# Minibinder mutations at the glycine-rich loop of shikimate kinase

A methionine in a glycine-rich loop was the landmark of this site on the target, shikimate kinase from Chloroflexota. The starting design was a helical minibinder of 71 residues. All structures and binding effects described here came from prediction, with nothing measured.

Target sequence: MWSGVLATNERNIVLTGFMGTGKTTVGRLVAQQIGWQFVDSDDAIVERAGLSIPEIFTQHGEEVFRQIEREVCRSLAVQQAVVIATGGGMLVDAVNRQIMLDSGFVVCLMATPAAIESRLTGAEATNRPLLQHDWIALFNSRQEAYNMIPHQVDTTDKSPDEVAQEIVNLWRNA

Starting binder: MSLRERVIRAVAEYVAGVERAPPEEKRYLRRNPEILIEAAREAASMLEGEKDRLLAWFLIEYLYNALEKYP

The two are predicted to dock like this:
Amino acid sequence: MWSGVLATNERNIVLTGFMGTGKTTVGRLVAQQIGWQFVDSDDAIVERAGLSIPEIFTQHGEEVFRQIEREVCRSLAVQQAVVIATGGGMLVDAVNRQIMLDSGFVVCLMATPAAIESRLTGAEATNRPLLQHDWIALFNSRQEAYNMIPHQVDTTDKSPDEVAQEIVNLWRNA
Amino acid sequence: MSLRERVIRAVAEYVAGVERAPPEEKRYLRRNPEILIEAAREAASMLEGEKDRLLAWFLIEYLYNALEKYP
């Protein structure tokens, strides 16, 4: 039997999104709920390189890091039945994004800037409004790429368990 | 070593230092992420190019996500 028509329910579930949206926490909960392995793409990069991510940058530079990131993206994309949390920037790259869209069920975790700000600054740490504005530049730089991902899940005002359940429901009905 | 190289290296070394820190220190930083955000802001303020500023933020974003693994 040729596997080109394997049940699509075994395609990887791939989570992306800005920091503060809970990709790793939610990804682990999704994997636990459906009995799949969980992989963090940054961990896969470390394993492939034999170096920590900061060591890759200091020893080889950003270009080499991006090359390893692309290789890892392709390697993960050919797996099955894995929940993948992608590191920052991986799916900002259009080639990597398309590879994952072609091979898996990709979900972008979203939150309003205000919700992200609250998560990044703690309860009442508003003593540095300029810090909050500085991270918004990173957030904005990512939005065009993230908006190209068809499945979006808003994490604003939801627990990680609620977000994970929503992802599983969306994936089962896909 | 140019200023941009020194700043990026300093951010990377900060990240590596936190990754090697005891679990209690990692939990503290996970609960107080504004410390990481301030480090990124300070590094970015020393960099002239937008690409370099985003790289400093990328490294801190990486650390933030890595700390998410600690309860």

The binder's fourth helix lay across that methionine, target M19, while its first helix met target P54 and its third met target L120. Each trial mutated the best design so far, called the reference. All mutated positions belong to the binder.

## Trial 1: L to V at position 59

Judged against the reference, L to V at position 59 greatly diminished predicted binding. L59, on helix 4, had rested against target F57, but the shorter valine found no steady partner, probably for lack of reach. Binder R9 also lost its hydrogen bond to target T58.

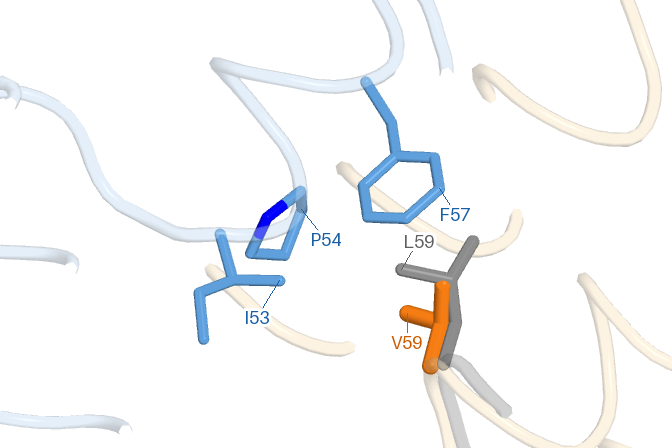
L to V at position 59 near target I53, P54 and F57, with the old side chain gray, the new one orange and target residues blue. Here and below, any dashes link polar atoms that lie close in one sampled model; the text goes by what most predictions agree on, which may be fewer bonds.

## Trial 2: E to A at position 38

With E to A at position 38, predicted binding improved, and this became the reference. The helix 3 glutamate had leaned on target L131, whereas alanine made no lasting contact. Removing a charge from beside a greasy side chain may have helped, though the contacts gave no clear explanation.

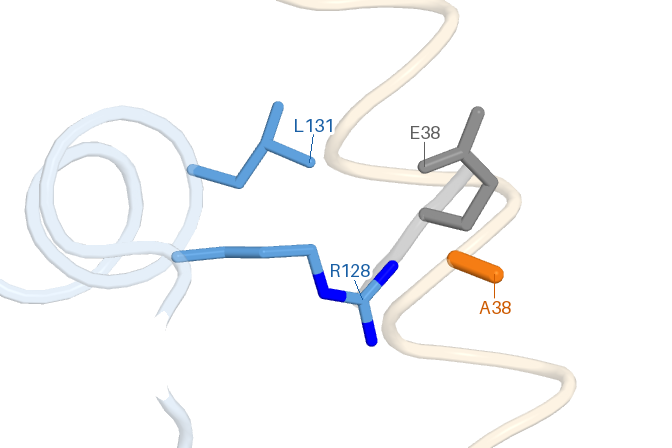
E to A at position 38, with target R128 and L131.

## Trial 3: W to Y at position 57

With W to Y at position 57, predicted affinity fell. The helix 4 tryptophan had spanned target M19, D134, W135 and L138. Tyrosine kept only D134 and L138, suggesting that its single ring was too small to bridge the patch.

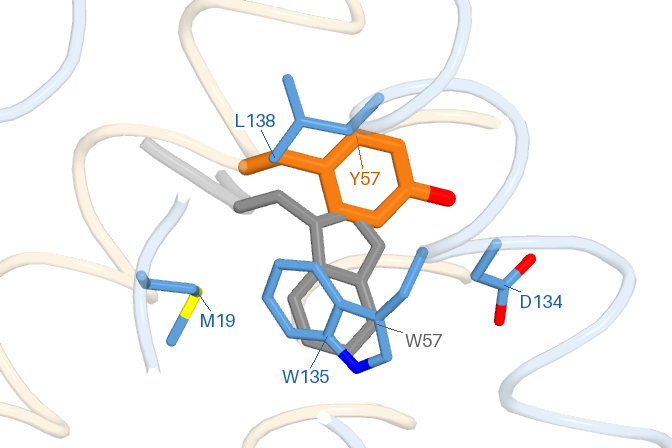
W to Y at position 57, with target M19, D134, W135 and L138.

## Trial 4: A to P at position 44

The binder with A to P at position 44 underperformed the reference in the prediction. Neither residue steadily touched the target. Proline lacks a backbone amide hydrogen, so it may have disturbed helix 3.

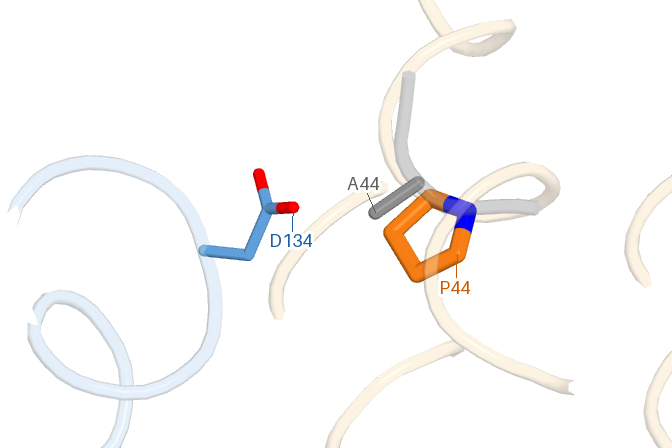
A to P at position 44, with target D134.

## Trial 5: L to E at position 55, Y to Q at position 62

For L to E at position 55 with Y to Q at position 62, the computed verdict was much worse. On helix 4, L55 had touched target F57, but glutamate sat near the like charge of target E62. Binder Y62 had covered target D42 and I53, and glutamine retained only I53. Repulsion and lost ring surface could both have contributed.

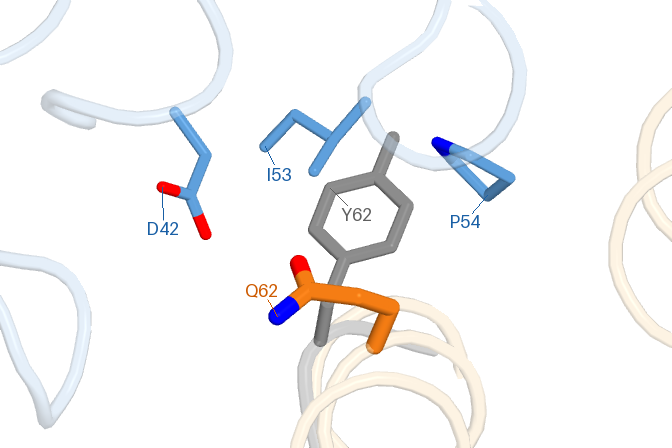
Y to Q at position 62, with target D42, I53 and P54.

## Trial 6: E to A at position 68

The variant with E to A at position 68 was predicted to be a far weaker binder. In the reference, this helix 4 glutamate lay against target G22 and T24 and hydrogen-bonded to both the backbone and side chain of T25. Alanine lost all of that. Such loops commonly cradle phosphate, which may explain why a carboxylate suited the spot.

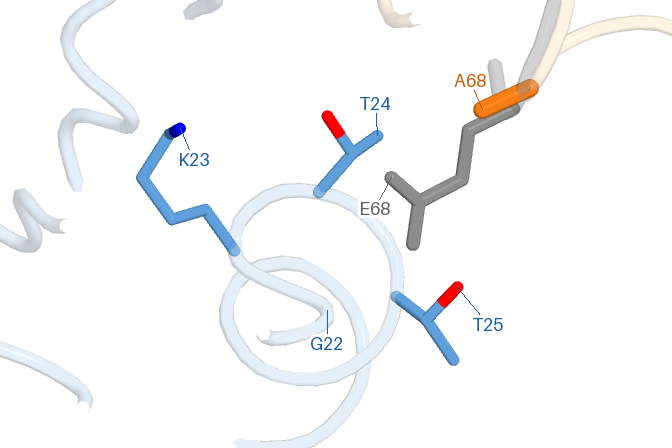
E to A at position 68, with target G22, K23, T24 and T25.

## Trial 7: W to E at position 57, E to D at position 61

Together, W to E at position 57 and E to D at position 61 sharply diminished modelled binding. Besides the tryptophan's broad contact, the reference had E61, on helix 4, hydrogen-bonded to the target M19 backbone and salt-bridged to target R142. The mutant could not be placed reliably, so its contacts were unknown and neither mutation could be singled out.

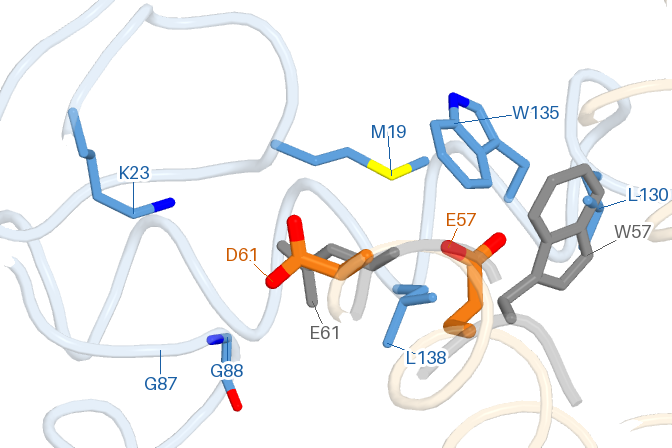
W to E at position 57 and E to D at position 61, with target M19, K23, W135 and L138.

## Trial 8: E to Q at position 61, E to D at position 68

Predicted binding deteriorated badly with E to Q at position 61 and E to D at position 68. Neutral Q61 still touched target M19 but lost the backbone hydrogen bond and the R142 salt bridge. The shorter D68 only grazed target T25. Both polar anchors were thus compromised at once.

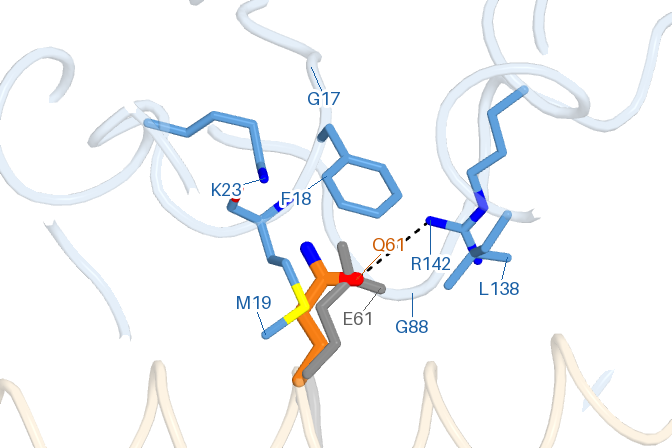
E to Q at position 61, with target F18, M19, L138 and R142.

## Trial 9: Y to F at position 64

With Y to F at position 64, computed affinity dropped. The helix 4 tyrosine had contacted target M19, G20 and L120, and phenylalanine lost G20. The hydroxyl apparently added useful reach toward the loop, even without an identified hydrogen bond.

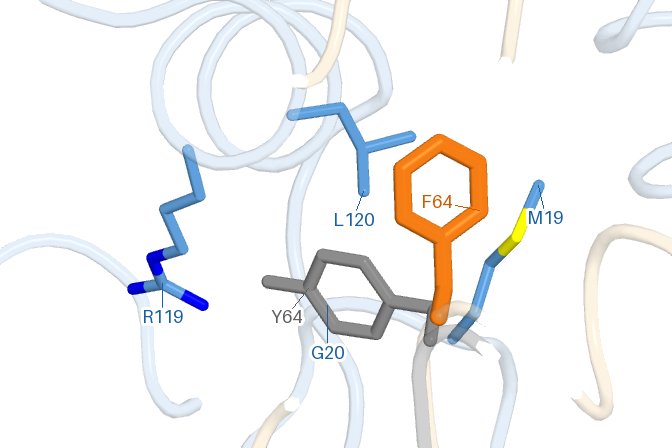
Y to F at position 64, with target M19, G20, R119 and L120.

## Trial 10: A to V at position 12, W to F at position 57

The design with A to V at position 12 and W to F at position 57 fell short of the reference in predicted binding. On helix 1, valine touched target P54 just as alanine had. Binder F57 held target D134, W135 and L138 but, like tyrosine, missed M19. That made the smaller ring a plausible cause, although it was not tested alone.

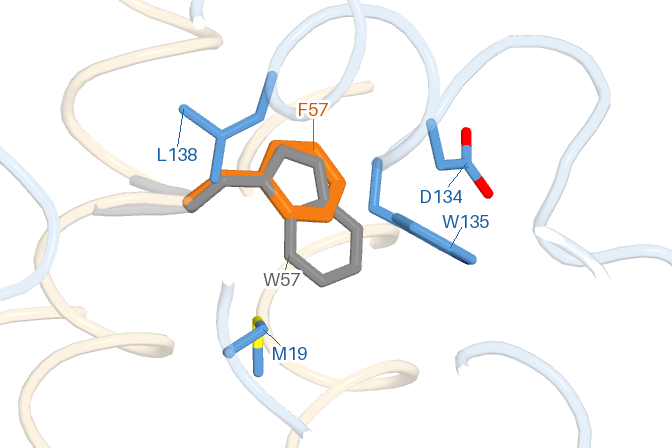
W to F at position 57, with target M19, D134, W135 and L138.

## Trial 11: A to E at position 44

For A to E at position 44, the predicted result was worse. Alanine had stayed clear of the target, while glutamate brushed target D134. Bringing two acids together may have been unfavorable, but the contact was marginal.

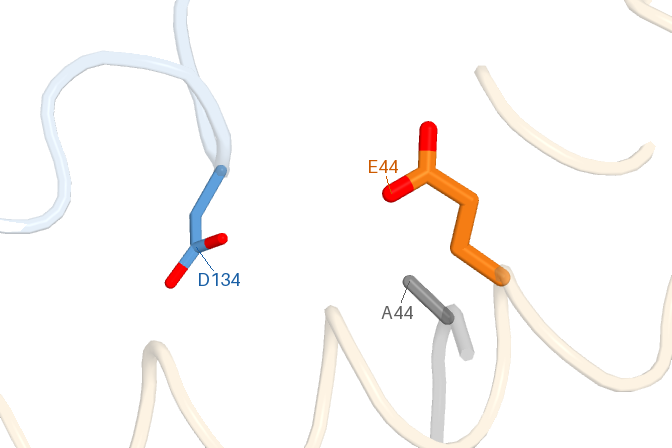
A to E at position 44, with target D134.

## Trial 12: L to W at position 54, E to Y at position 68

Combining L to W at position 54 with E to Y at position 68 gave a much weaker binder in the model. On helix 4, L54 had met target A137 and L138, while tryptophan met L138 and S141. Y68 gave up the T25 hydrogen bonds and only skimmed target L120. The whole binder shifted, perhaps to accommodate the bulk, and its E34 lost a backbone hydrogen bond to L120.

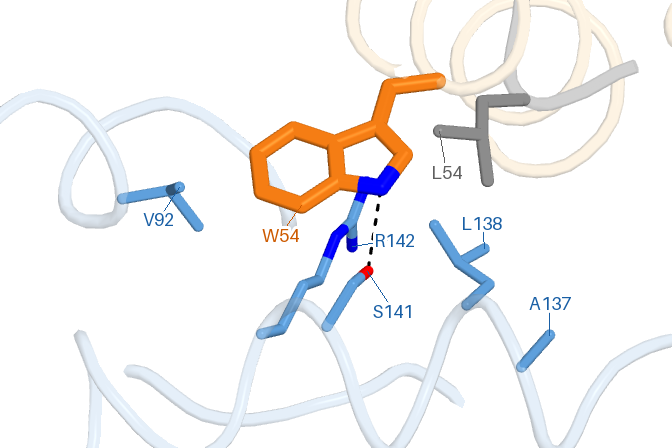
L to W at position 54, with target A137, L138, S141 and R142.

## Trial 13: E to Q at position 19

Relative to the reference, E to Q at position 19 reduced predicted binding. Both helix 1 side chains made only glancing contact with target S52 and P54. Binder A16 lost touch with P54, but the contacts otherwise left the result unexplained.

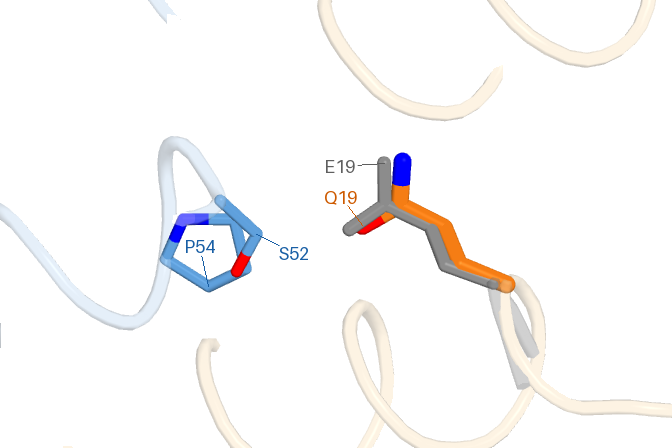
E to Q at position 19, with target S52 and P54.

## Trial 14: E to D at position 68

With E to D at position 68 alone, modelled binding declined. Aspartate kept a hydrogen bond to target T25 but lost the backbone bond and the G22 and T24 contacts, so length seemed to matter as well as charge. The steeper drop in trial 8 suggested that glutamine at position 61 had carried its own cost.

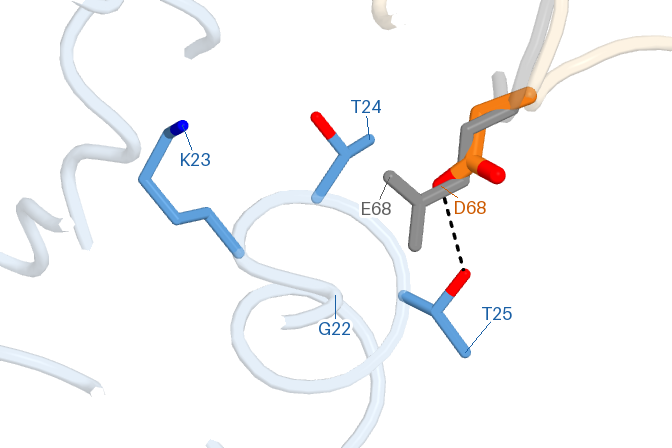
E to D at position 68, with target G22, K23, T24 and T25.

## Trial 15: I to M at position 37, A to I at position 44

With I to M at position 37 and A to I at position 44, predicted affinity rose, and both were carried into the new reference. On helix 3, methionine kept isoleucine's contact with target L120, and I44 newly grazed target H133. Binder E68 also settled against target T25. A subtly better fit was plausible, but neither mutation could be credited separately.

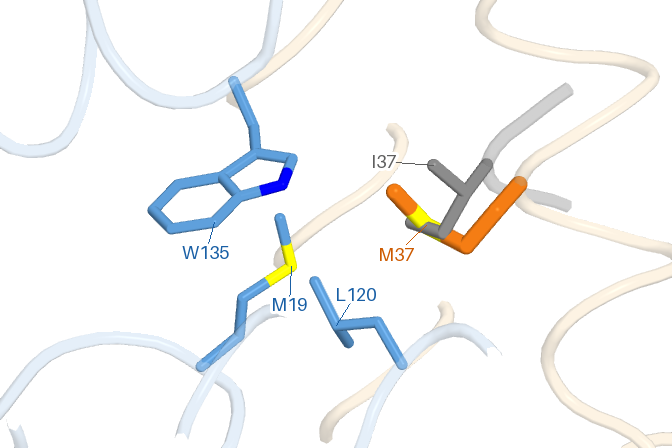
I to M at position 37, with target M19, L120 and W135.

## Trial 16: W to Y at position 57, F to G at position 58

The binder with W to Y at position 57 and F to G at position 58 was predicted to trail the new reference. W57 now hydrogen-bonded to the target H133 backbone, and tyrosine lost both that bond and the W135 contact. Glycine removed the ring that had nestled against target F57 and F65, and may also have loosened helix 4.

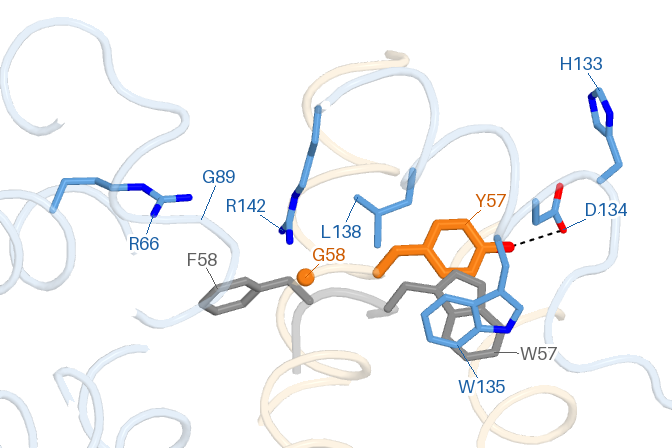
W to Y at position 57 and F to G at position 58, with target H133, D134, W135 and L138.

## Trial 17: F to L at position 58, E to M at position 61

For F to L at position 58 with E to M at position 61, the prediction was far worse. Leucine left target F57 and F65, making only faint contacts elsewhere. Methionine touched target M19, L120 and W135 but lacked glutamate's backbone hydrogen bond and R142 salt bridge. The new nonpolar contacts apparently could not offset the combined losses.

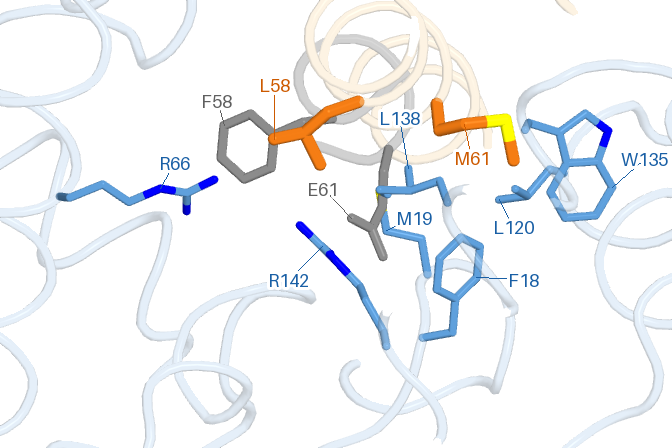
F to L at position 58 and E to M at position 61, with target M19, L120, W135 and R142.

## Trial 18: R to Y at position 53, Y to Q at position 64

The variant with R to Y at position 53 and Y to Q at position 64 was the weaker binder by prediction. On helix 4, Y53 kept arginine's contact with target H133 and added A137. Q64 retained target M19 but lost G20 and L120. As in trial 9, reduced coverage at position 64 was a likely factor, though here it was not isolated.

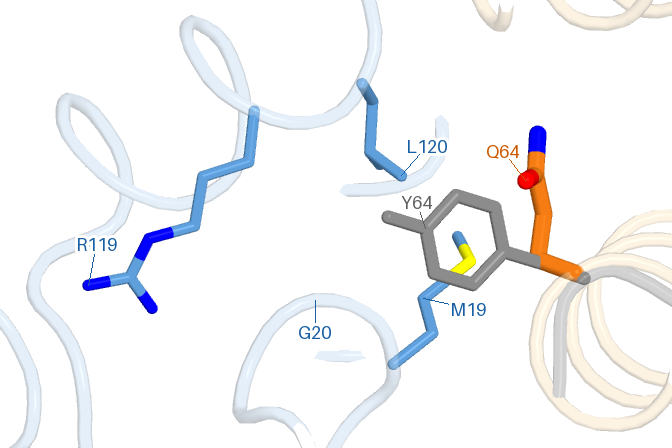
Y to Q at position 64, with target M19, G20, R119 and L120.

## The overall best design

The best design came from trial 15 and carried I to M at position 37, E to A at position 38 and A to I at position 44. Its predicted binding was far better than the starting design's, and its interface was modelled with confidence.

Final binder: MSLRERVIRAVAEYVAGVERAPPEEKRYLRRNPEILMAAAREAISMLEGEKDRLLAWFLIEYLYNALEKYP

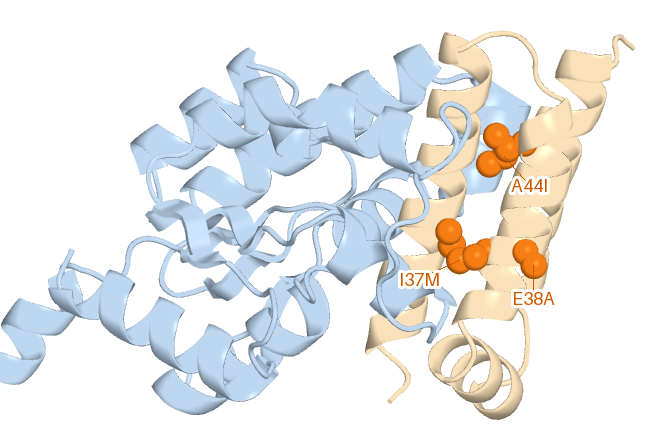
The final complex, with the target pale blue, the binder pale orange and side chains that differ from the start as orange spheres.

## What this target wants from a binder

The predictions favored keeping helix 4 as the core of the interface. Position 68 needed glutamate's length and charge to engage target G22 through T25, and position 61 appeared to need glutamate for the target M19 backbone and R142. Tryptophan suited position 57, against target H133 through L138, and tyrosine suited position 64, between target M19 and L120. Leucine at position 59 reached target F57. Evidence for keeping L54, L55, F58 and Y62 came only from paired mutations.

The predicted gains came on helix 3, from alanine at position 38 and the nonpolar pairing of M37 and I44. The predictions argued against shrinking the interface rings, shortening or neutralizing the anchoring glutamates, putting proline at position 44, or placing acids near target E62 and D134.